# Designing a nanobody against a Mesorhizobium nucleotidyltransferase

Target sequence: MTKLPDATDVDVVVEIPPQFEKYADAAMLRLQVLYPACRIARQDGETAVRSSGCLAEDQFRKDVLHFVYREKIYSETLTLRQALVAAVMIR

Starting nanobody (VHH): QVQLVESGGGLVQAGGSLRLSCAASGIDLSYSSMAWYRQDPGKQRALVARISIRGSANYDDSVKGRFTISRDNAKNTVHLQMNSLKPEDTAVYYCNAADFLPPGSYWGQGTQVTVSS

Predicted starting complex, target first:
Amino acid sequence: MTKLPDATDVDVVVEIPPQFEKYADAAMLRLQVLYPACRIARQDGETAVRSSGCLAEDQFRKDVLHFVYREKIYSETLTLRQALVAAVMIR
Amino acid sequence: QVQLVESGGGLVQAGGSLRLSCAASGIDLSYSSMAWYRQDPGKQRALVARISIRGSANYDDSVKGRFTISRDNAKNTVHLQMNSLKPEDTAVYYCNAADFLPPGSYWGQGTQVTVSS
Repeated sequence: MTKLPDATDVDVVVEIPPQFEKYADAAMLRLQVLYPACRIARQDGETAVRSSGCLAEDQFRKDVLHFVYREKIYSETLTLRQALVAAVMIR
Repeated sequence: QVQLVESGGGLVQAGGSLRLSCAASGIDLSYSSMAWYRQDPGKQRALVARISIRGSANYDDSVKGRFTISRDNAKNTVHLQMNSLKPEDTAVYYCNAADFLPPGSYWGQGTQVTVSS
């Protein structure tokens, strides 16, 4: 019988690989909005997002990947979005 | 399908050494932060050592200088070298992989380490 740890008993640290690190700050902001009752913070000296024990580990890891990937897509489309805004503003 | 299999546990006298191994299948450990945890009866699992995706190692204060965590990504394995063992190191030791893509935390079934005085 496997006893799962309680979310309140375990800090969850998600390490973000180097190729995704530049999206970590934006992802953390999204996570703070999604989990306003949690303490979500970037860990000094490491490329990690820490959750202080208020949510399920598997859901948090999925959410971190989700928001990192969303920010990557948003960043990669920035040039097109800026061009659209500029075109609208040239009236 | 992810599997982590620990080995190398057993009975050893105080002052002795053991080398724990964790073999992974179904996952590429180059995207995983790897750790060893231990669990005393009736207590929560406690972090012993962690090695980051980037290779940086961190240790619980009680094992610093005695334990060394290492990874071999080519063999998809992680090891814990345990030296100068004490009776208080007696516990079940678990290998953990915290993988970023696909996201997940994976655990082995544990290996018993018993240190006799």

The target site has two neighboring parts. One runs from strand residues V14 and E15 through the I16–F20 loop to E21, with T47 nearby. The other is a helical face bearing charged E57, R61 and K62 and hydrophobic V64, L65, V68 and Y69. The nanobody's CDR1 and CDR2 meet the first part, while CDR3 spans the loop and the helical face.

Residues are numbered sequentially along each chain, without an antibody numbering scheme. All structures and outcomes here are model predictions, untested by experiment. Each trial mutates the working design, the best nanobody so far, and is compared with it.

## Trial 1: S33R

S33R, in CDR1, ranks worse. The original serine only grazes target E15. Arginine could in principle pair with that glutamate, but the variant cannot be placed reliably on the target, perhaps because the side chain is too long for the space.

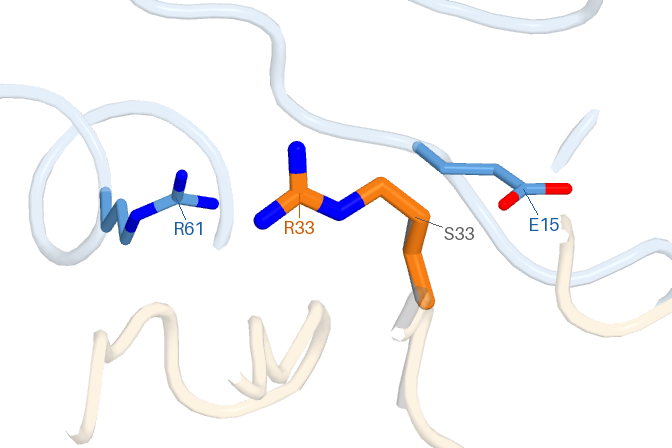
S33R is overlaid on the earlier pose, with the old side chain in gray, the new one in orange and target E15 and R61 in blue. Only one of the repeated predictions is pictured each time, with dashes for its possible hydrogen bonds; some don't hold up in repeat predictions, and the text doesn't count them.

## Trial 2: S33L + S105G

S33L + S105G ranks worse, and its binding mode is uncertain. Leucine puts a nonpolar group beside target E15. In CDR3, glycine removes a serine that hydrogen-bonds to target E57 and rests against E57 and R61. Either mutation could be responsible.

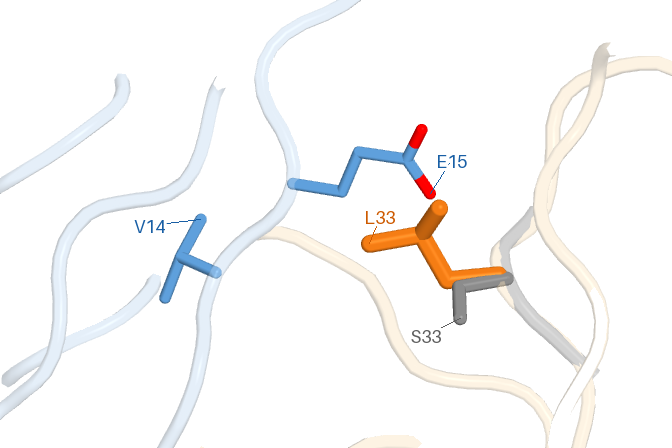
S33L is overlaid on the earlier pose beside target V14 and E15.

## Trial 3: S52H + R54I

The CDR2 pair S52H + R54I ranks worse, with no dependable docking. S52 only brushes target E15, but R54 is extensively engaged. It forms salt bridges with target E15 and E21, hydrogen-bonds to T47 and the I16 backbone, and lies against P18. Isoleucine cannot supply those polar interactions, although the larger histidine may also contribute.

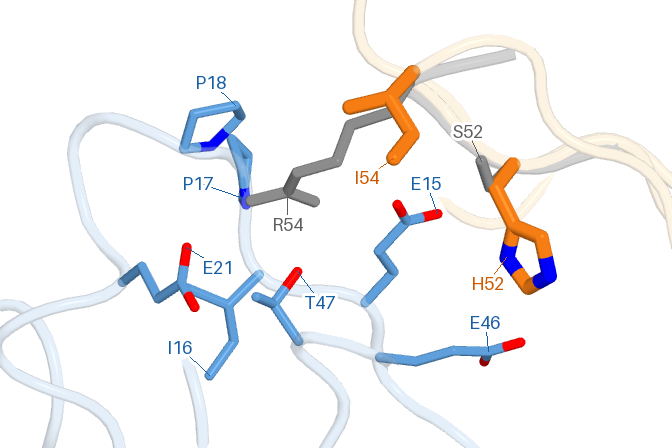
S52H + R54I is overlaid on the earlier pose near target E15–P18, E21, E46 and T47.

## Trial 4: P103G + G104E

P103G + G104E, in CDR3, ranks worse. P103 sits against target R61, K62 and L65, and G104 lightly touches R61. Glycine gives up the proline's contact surface, while glutamate adds bulk and charge next door. The model settles on no clear pose, and the two effects cannot be separated.

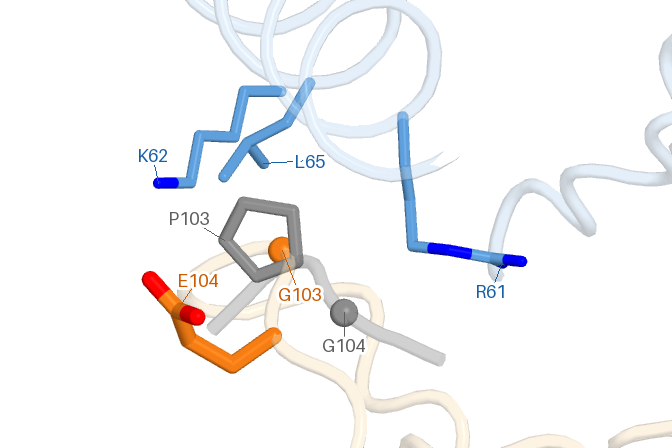
P103G + G104E is shown with target R61, K62 and L65.

## Trial 5: R54I + S105D

R54I + S105D ranks worse and leaves the complex poorly defined. Isoleucine again removes the charge that pairs with target E15 and E21. Aspartate replaces a hydrogen-bond partner of target E57 with a like charge, so both mutations are plausible liabilities.

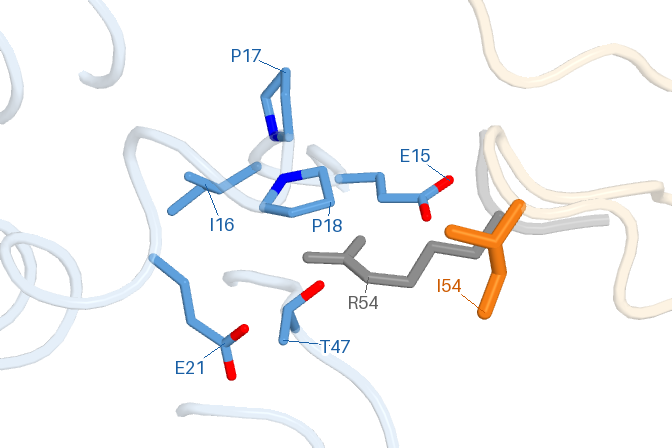
R54I is overlaid on the earlier pose near target E15–P18, E21 and T47.

## Trial 6: P103L

On its own, P103L ranks worse, with no reliable placement. Leucine is hydrophobic but reaches farther than proline. The result suggests limited room where CDR3 meets target R61, K62 and L65.

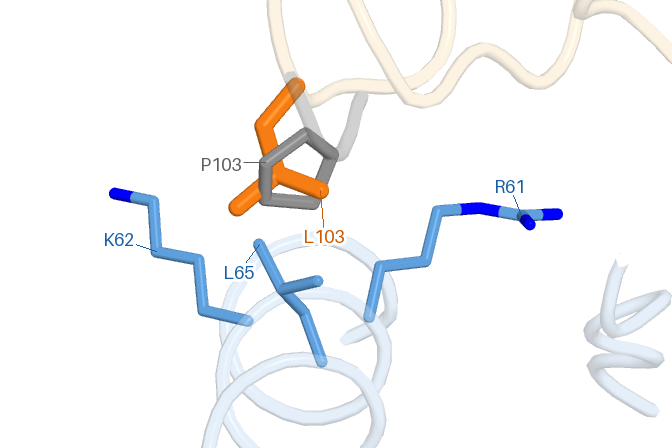
P103L is overlaid on the earlier pose beside target R61, K62 and L65.

## Trial 7: I53Y + A98W

I53Y + A98W ranks worse. In CDR2, I53 lies against target E15 and P17 and makes a backbone hydrogen bond with E15. In CDR3, A98 just reaches target R61. Aromatic rings might crowd either spot, but the predicted arrangement is too uncertain to tell.

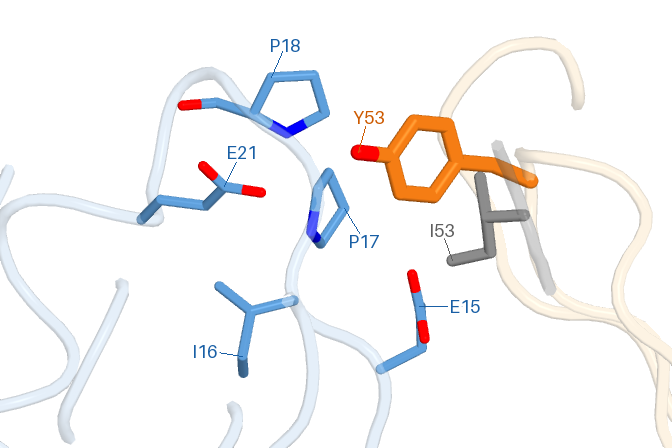
I53Y is shown with target E15–P18 and E21.

## Trial 8: F100Q

F100Q, in CDR3, ranks worse and docks without confidence. The phenylalanine nestles among target I16, P17, F20, L65 and V68, bridging the loop and the helical face. Polar, flexible glutamine is probably a poor substitute in this hydrophobic pocket.

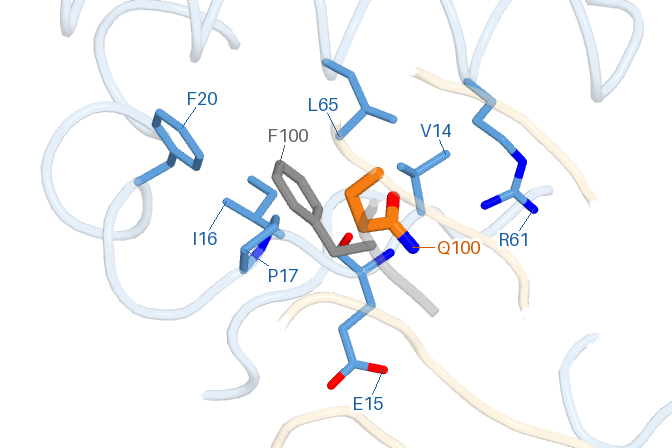
F100Q is shown with target V14–P17, F20, R61 and L65.

## Trial 9: R54S

With R54S, the design ranks worse and has no well-defined pose. Serine can form hydrogen bonds, but it lacks the length and charge to link target E15 and E21. This single mutation shows that position 54 matters in its own right.

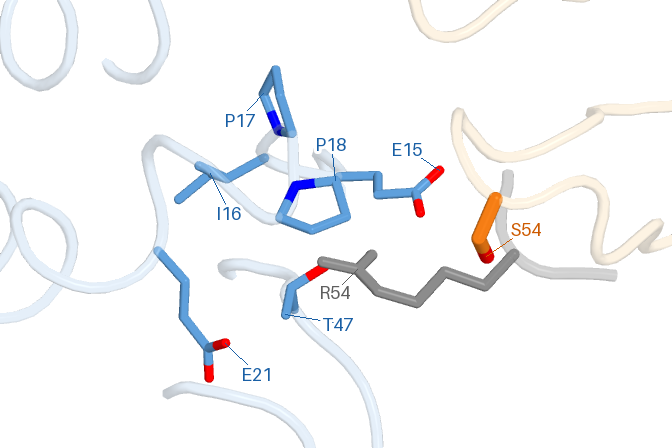
R54S is shown with target E15–P18, E21 and T47.

## Trial 10: A98S + F100W

A98S + F100W ranks worse, and its orientation on the target is unresolved. Serine adds a hydroxyl near target R61. Tryptophan keeps position 100 aromatic but may be too large for the pocket lined by target I16, P17 and V68. The trial isolates neither effect.

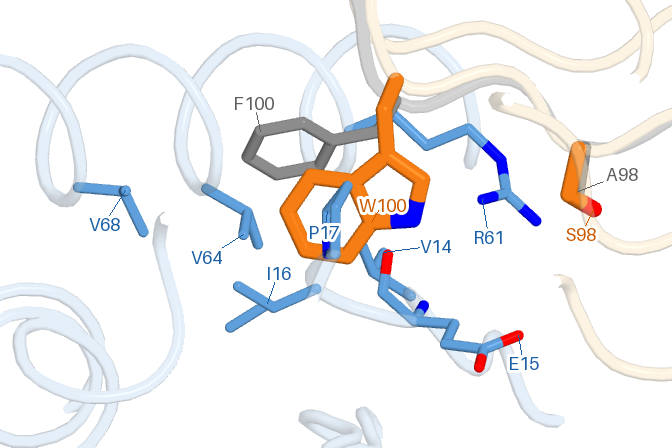
A98S + F100W is overlaid on the earlier pose near target V14–P17, R61, V64 and V68.

## Trial 11: Y31L + R54S

Y31L + R54S ranks worse, again without a trustworthy pose. In CDR1, Y31 rests on target P17 and hydrogen-bonds to Q19, a bond that leucine's side chain cannot make. Since R54S is unfavorable alone, the result says little about position 31.

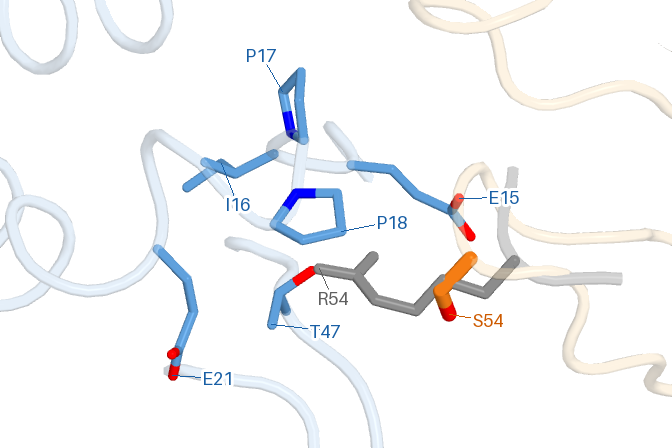
R54S appears with target E15–P18, E21 and T47.

## Trial 12: R54F

R54F ranks worse and yields no convincing complex. A phenyl ring might cover target P18, but it offers nothing to the charges of E15 and E21. Size alone does not appear to replace arginine.

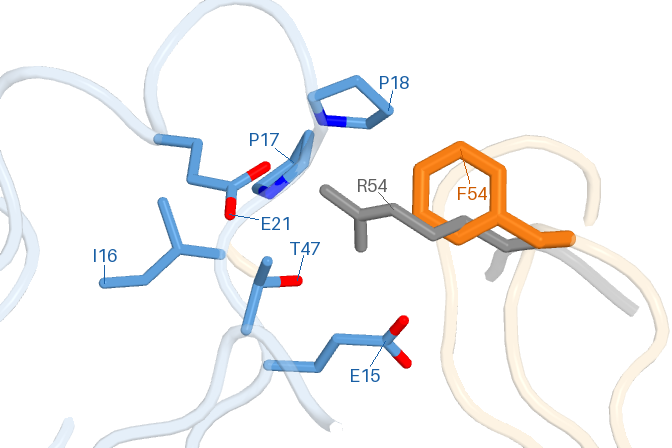
R54F is overlaid on the earlier pose near target E15–P18, E21 and T47.

## Trial 13: S105R

S105R ranks far better and becomes the working design. Serine hydrogen-bonded to target E57, whereas arginine lies against that glutamate and forms a salt bridge with it. The new positive charge also comes close to target R61, but the favorable pairing apparently outweighs any repulsion.

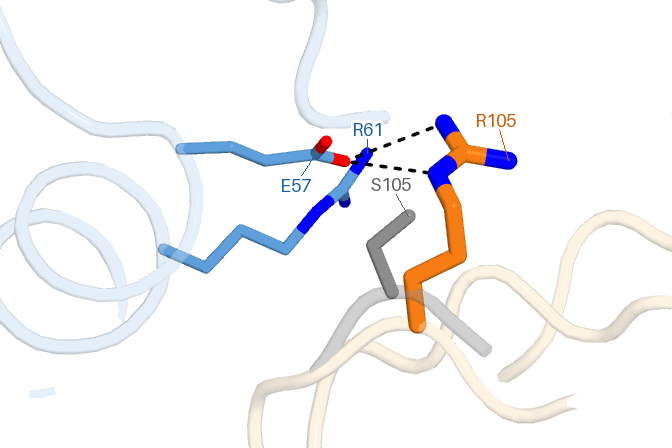
S105R is shown with target E57 and R61.

## Trial 14: R54K

R54K ranks far worse than this new working design. Lysine keeps the salt bridge to target E21 and the contact with P18, but loses the interactions with E15, T47 and the I16 backbone. Positive charge is therefore not enough. Arginine's broad guanidinium group can serve several partners at once, which probably explains the difference.

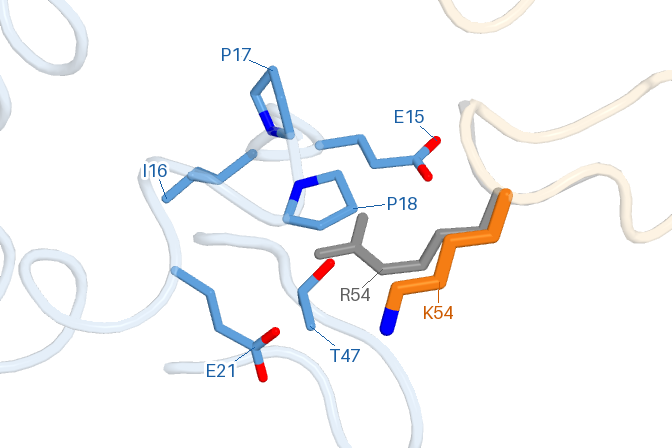
R54K is shown with target E15–P18, E21 and T47.

## Trial 15: P102L + P103A

P102L + P103A ranks far better, and both mutations are carried forward alongside S105R. Position 102 makes no persistent target contact before or after, and A103 touches target R61, K62 and L65 just as proline did. The neighboring nanobody residue L101 shifts from target L65 to F20.

Replacing consecutive prolines may let CDR3 settle into a more suitable shape. The contacts alone do not explain so large a gain, and neither mutation can be credited separately.

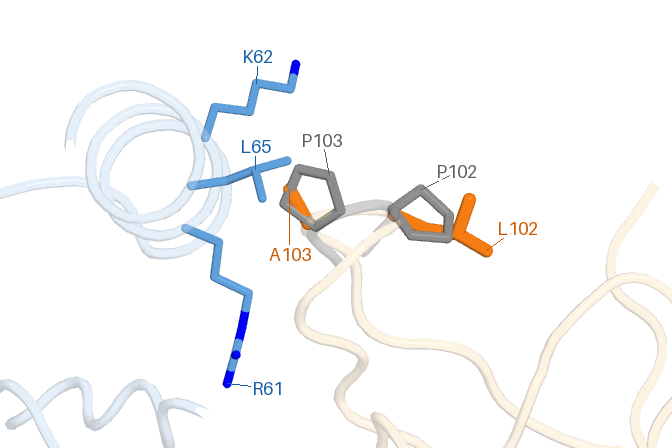
P102L + P103A is shown with target R61, K62 and L65.

## Trial 16: R105Y

R105Y ranks worse, so arginine stays. The salt bridge to target E57 disappears, and tyrosine only skims E57 and R61. Although the like charge near R61 is also gone, that does not seem to repay the loss.

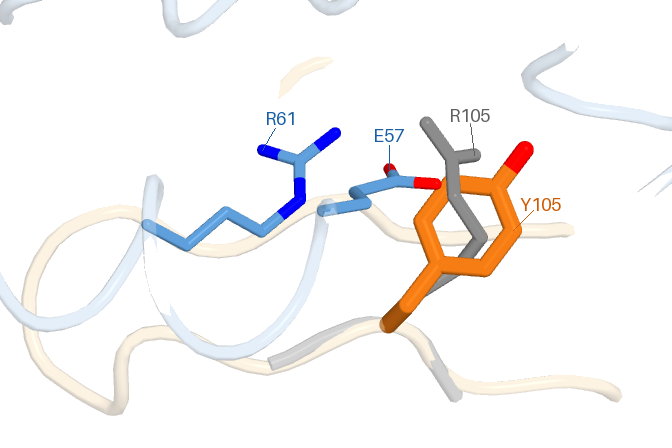
R105Y is shown with target E57 and R61.

## Trial 17: A98E + A103L

A98E + A103L ranks far worse. E98 gains a salt bridge with target R61, and L103 still contacts target R61, K62 and L65. Elsewhere, nanobody F100 adds contacts with target V14 and V64, and R54 gains a backbone hydrogen bond with target E15. However, nanobody S33 loses a hydrogen bond to target E15, and L101 loses contact with target Y69.

These shifts suggest that the larger side chains disturb the fit, consistent with P103L, though either mutation could be the cause. Added contacts do not guarantee a better design.

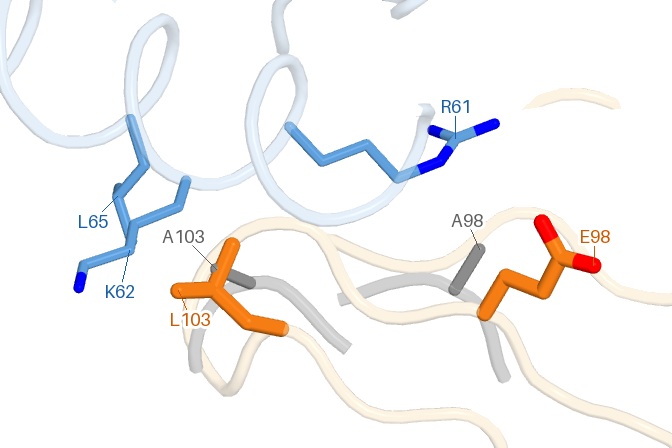
A98E + A103L is shown with target R61, K62 and L65.

## Trial 18: I53L + R54M

I53L + R54M ranks far worse. L53 preserves isoleucine's interactions with target E15 and P17 and adds contact with I16. Of arginine's partners, M54 retains only target P18. Losing the salt bridges and hydrogen bonds is the likelier cause, in keeping with the other replacements of R54.

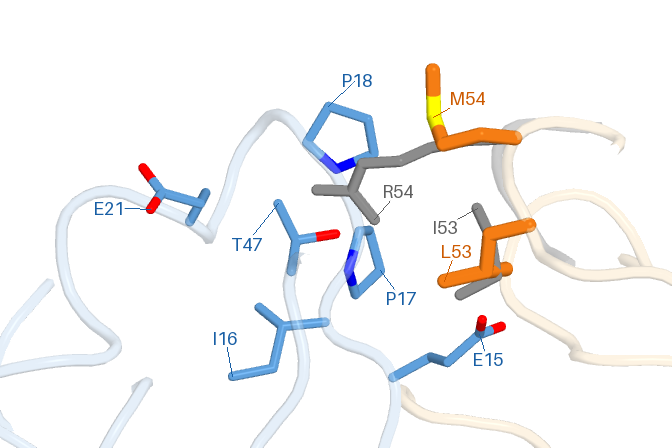
I53L + R54M is shown with target E15–P18, E21 and T47.

## The final design and what the target favors

The best design carries P102L + P103A + S105R. It ranks far better than the starting nanobody, and its interface is predicted with confidence.

Final sequence: QVQLVESGGGLVQAGGSLRLSCAASGIDLSYSSMAWYRQDPGKQRALVARISIRGSANYDDSVKGRFTISRDNAKNTVHLQMNSLKPEDTAVYYCNAADFLLAGRYWGQGTQVTVSS

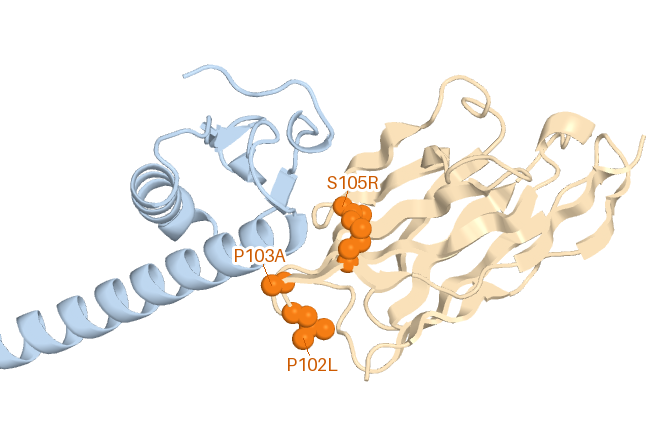
The final complex shows the target in pale blue, the nanobody in pale orange and the side chains that differ from the start as orange spheres.

The predictions favor a hydrophobic center flanked by arginines. Nanobody F100 fills the pocket between the target's loop and helical face, with L101 against target F20 and Y69. On one side, nanobody R54 links target E15, E21 and the I16 backbone. On the other, nanobody R105 pairs with target E57.

Around these anchors, the modelled interface keeps a small, polar S33 hydrogen-bonded to target E15, with nanobody Y31 and I53 against target P17. It also favors a compact alanine at nanobody position 103, together with leucine at 102, in place of the two prolines.

The predictions argue against replacing R54, even with lysine, putting a polar residue such as glutamine at 100, or giving up the positive charge at 105. Bulky side chains at 33 and 103 are also disfavored. Position 98 is best left as alanine for now, although its replacements were only tried in combination with other mutations.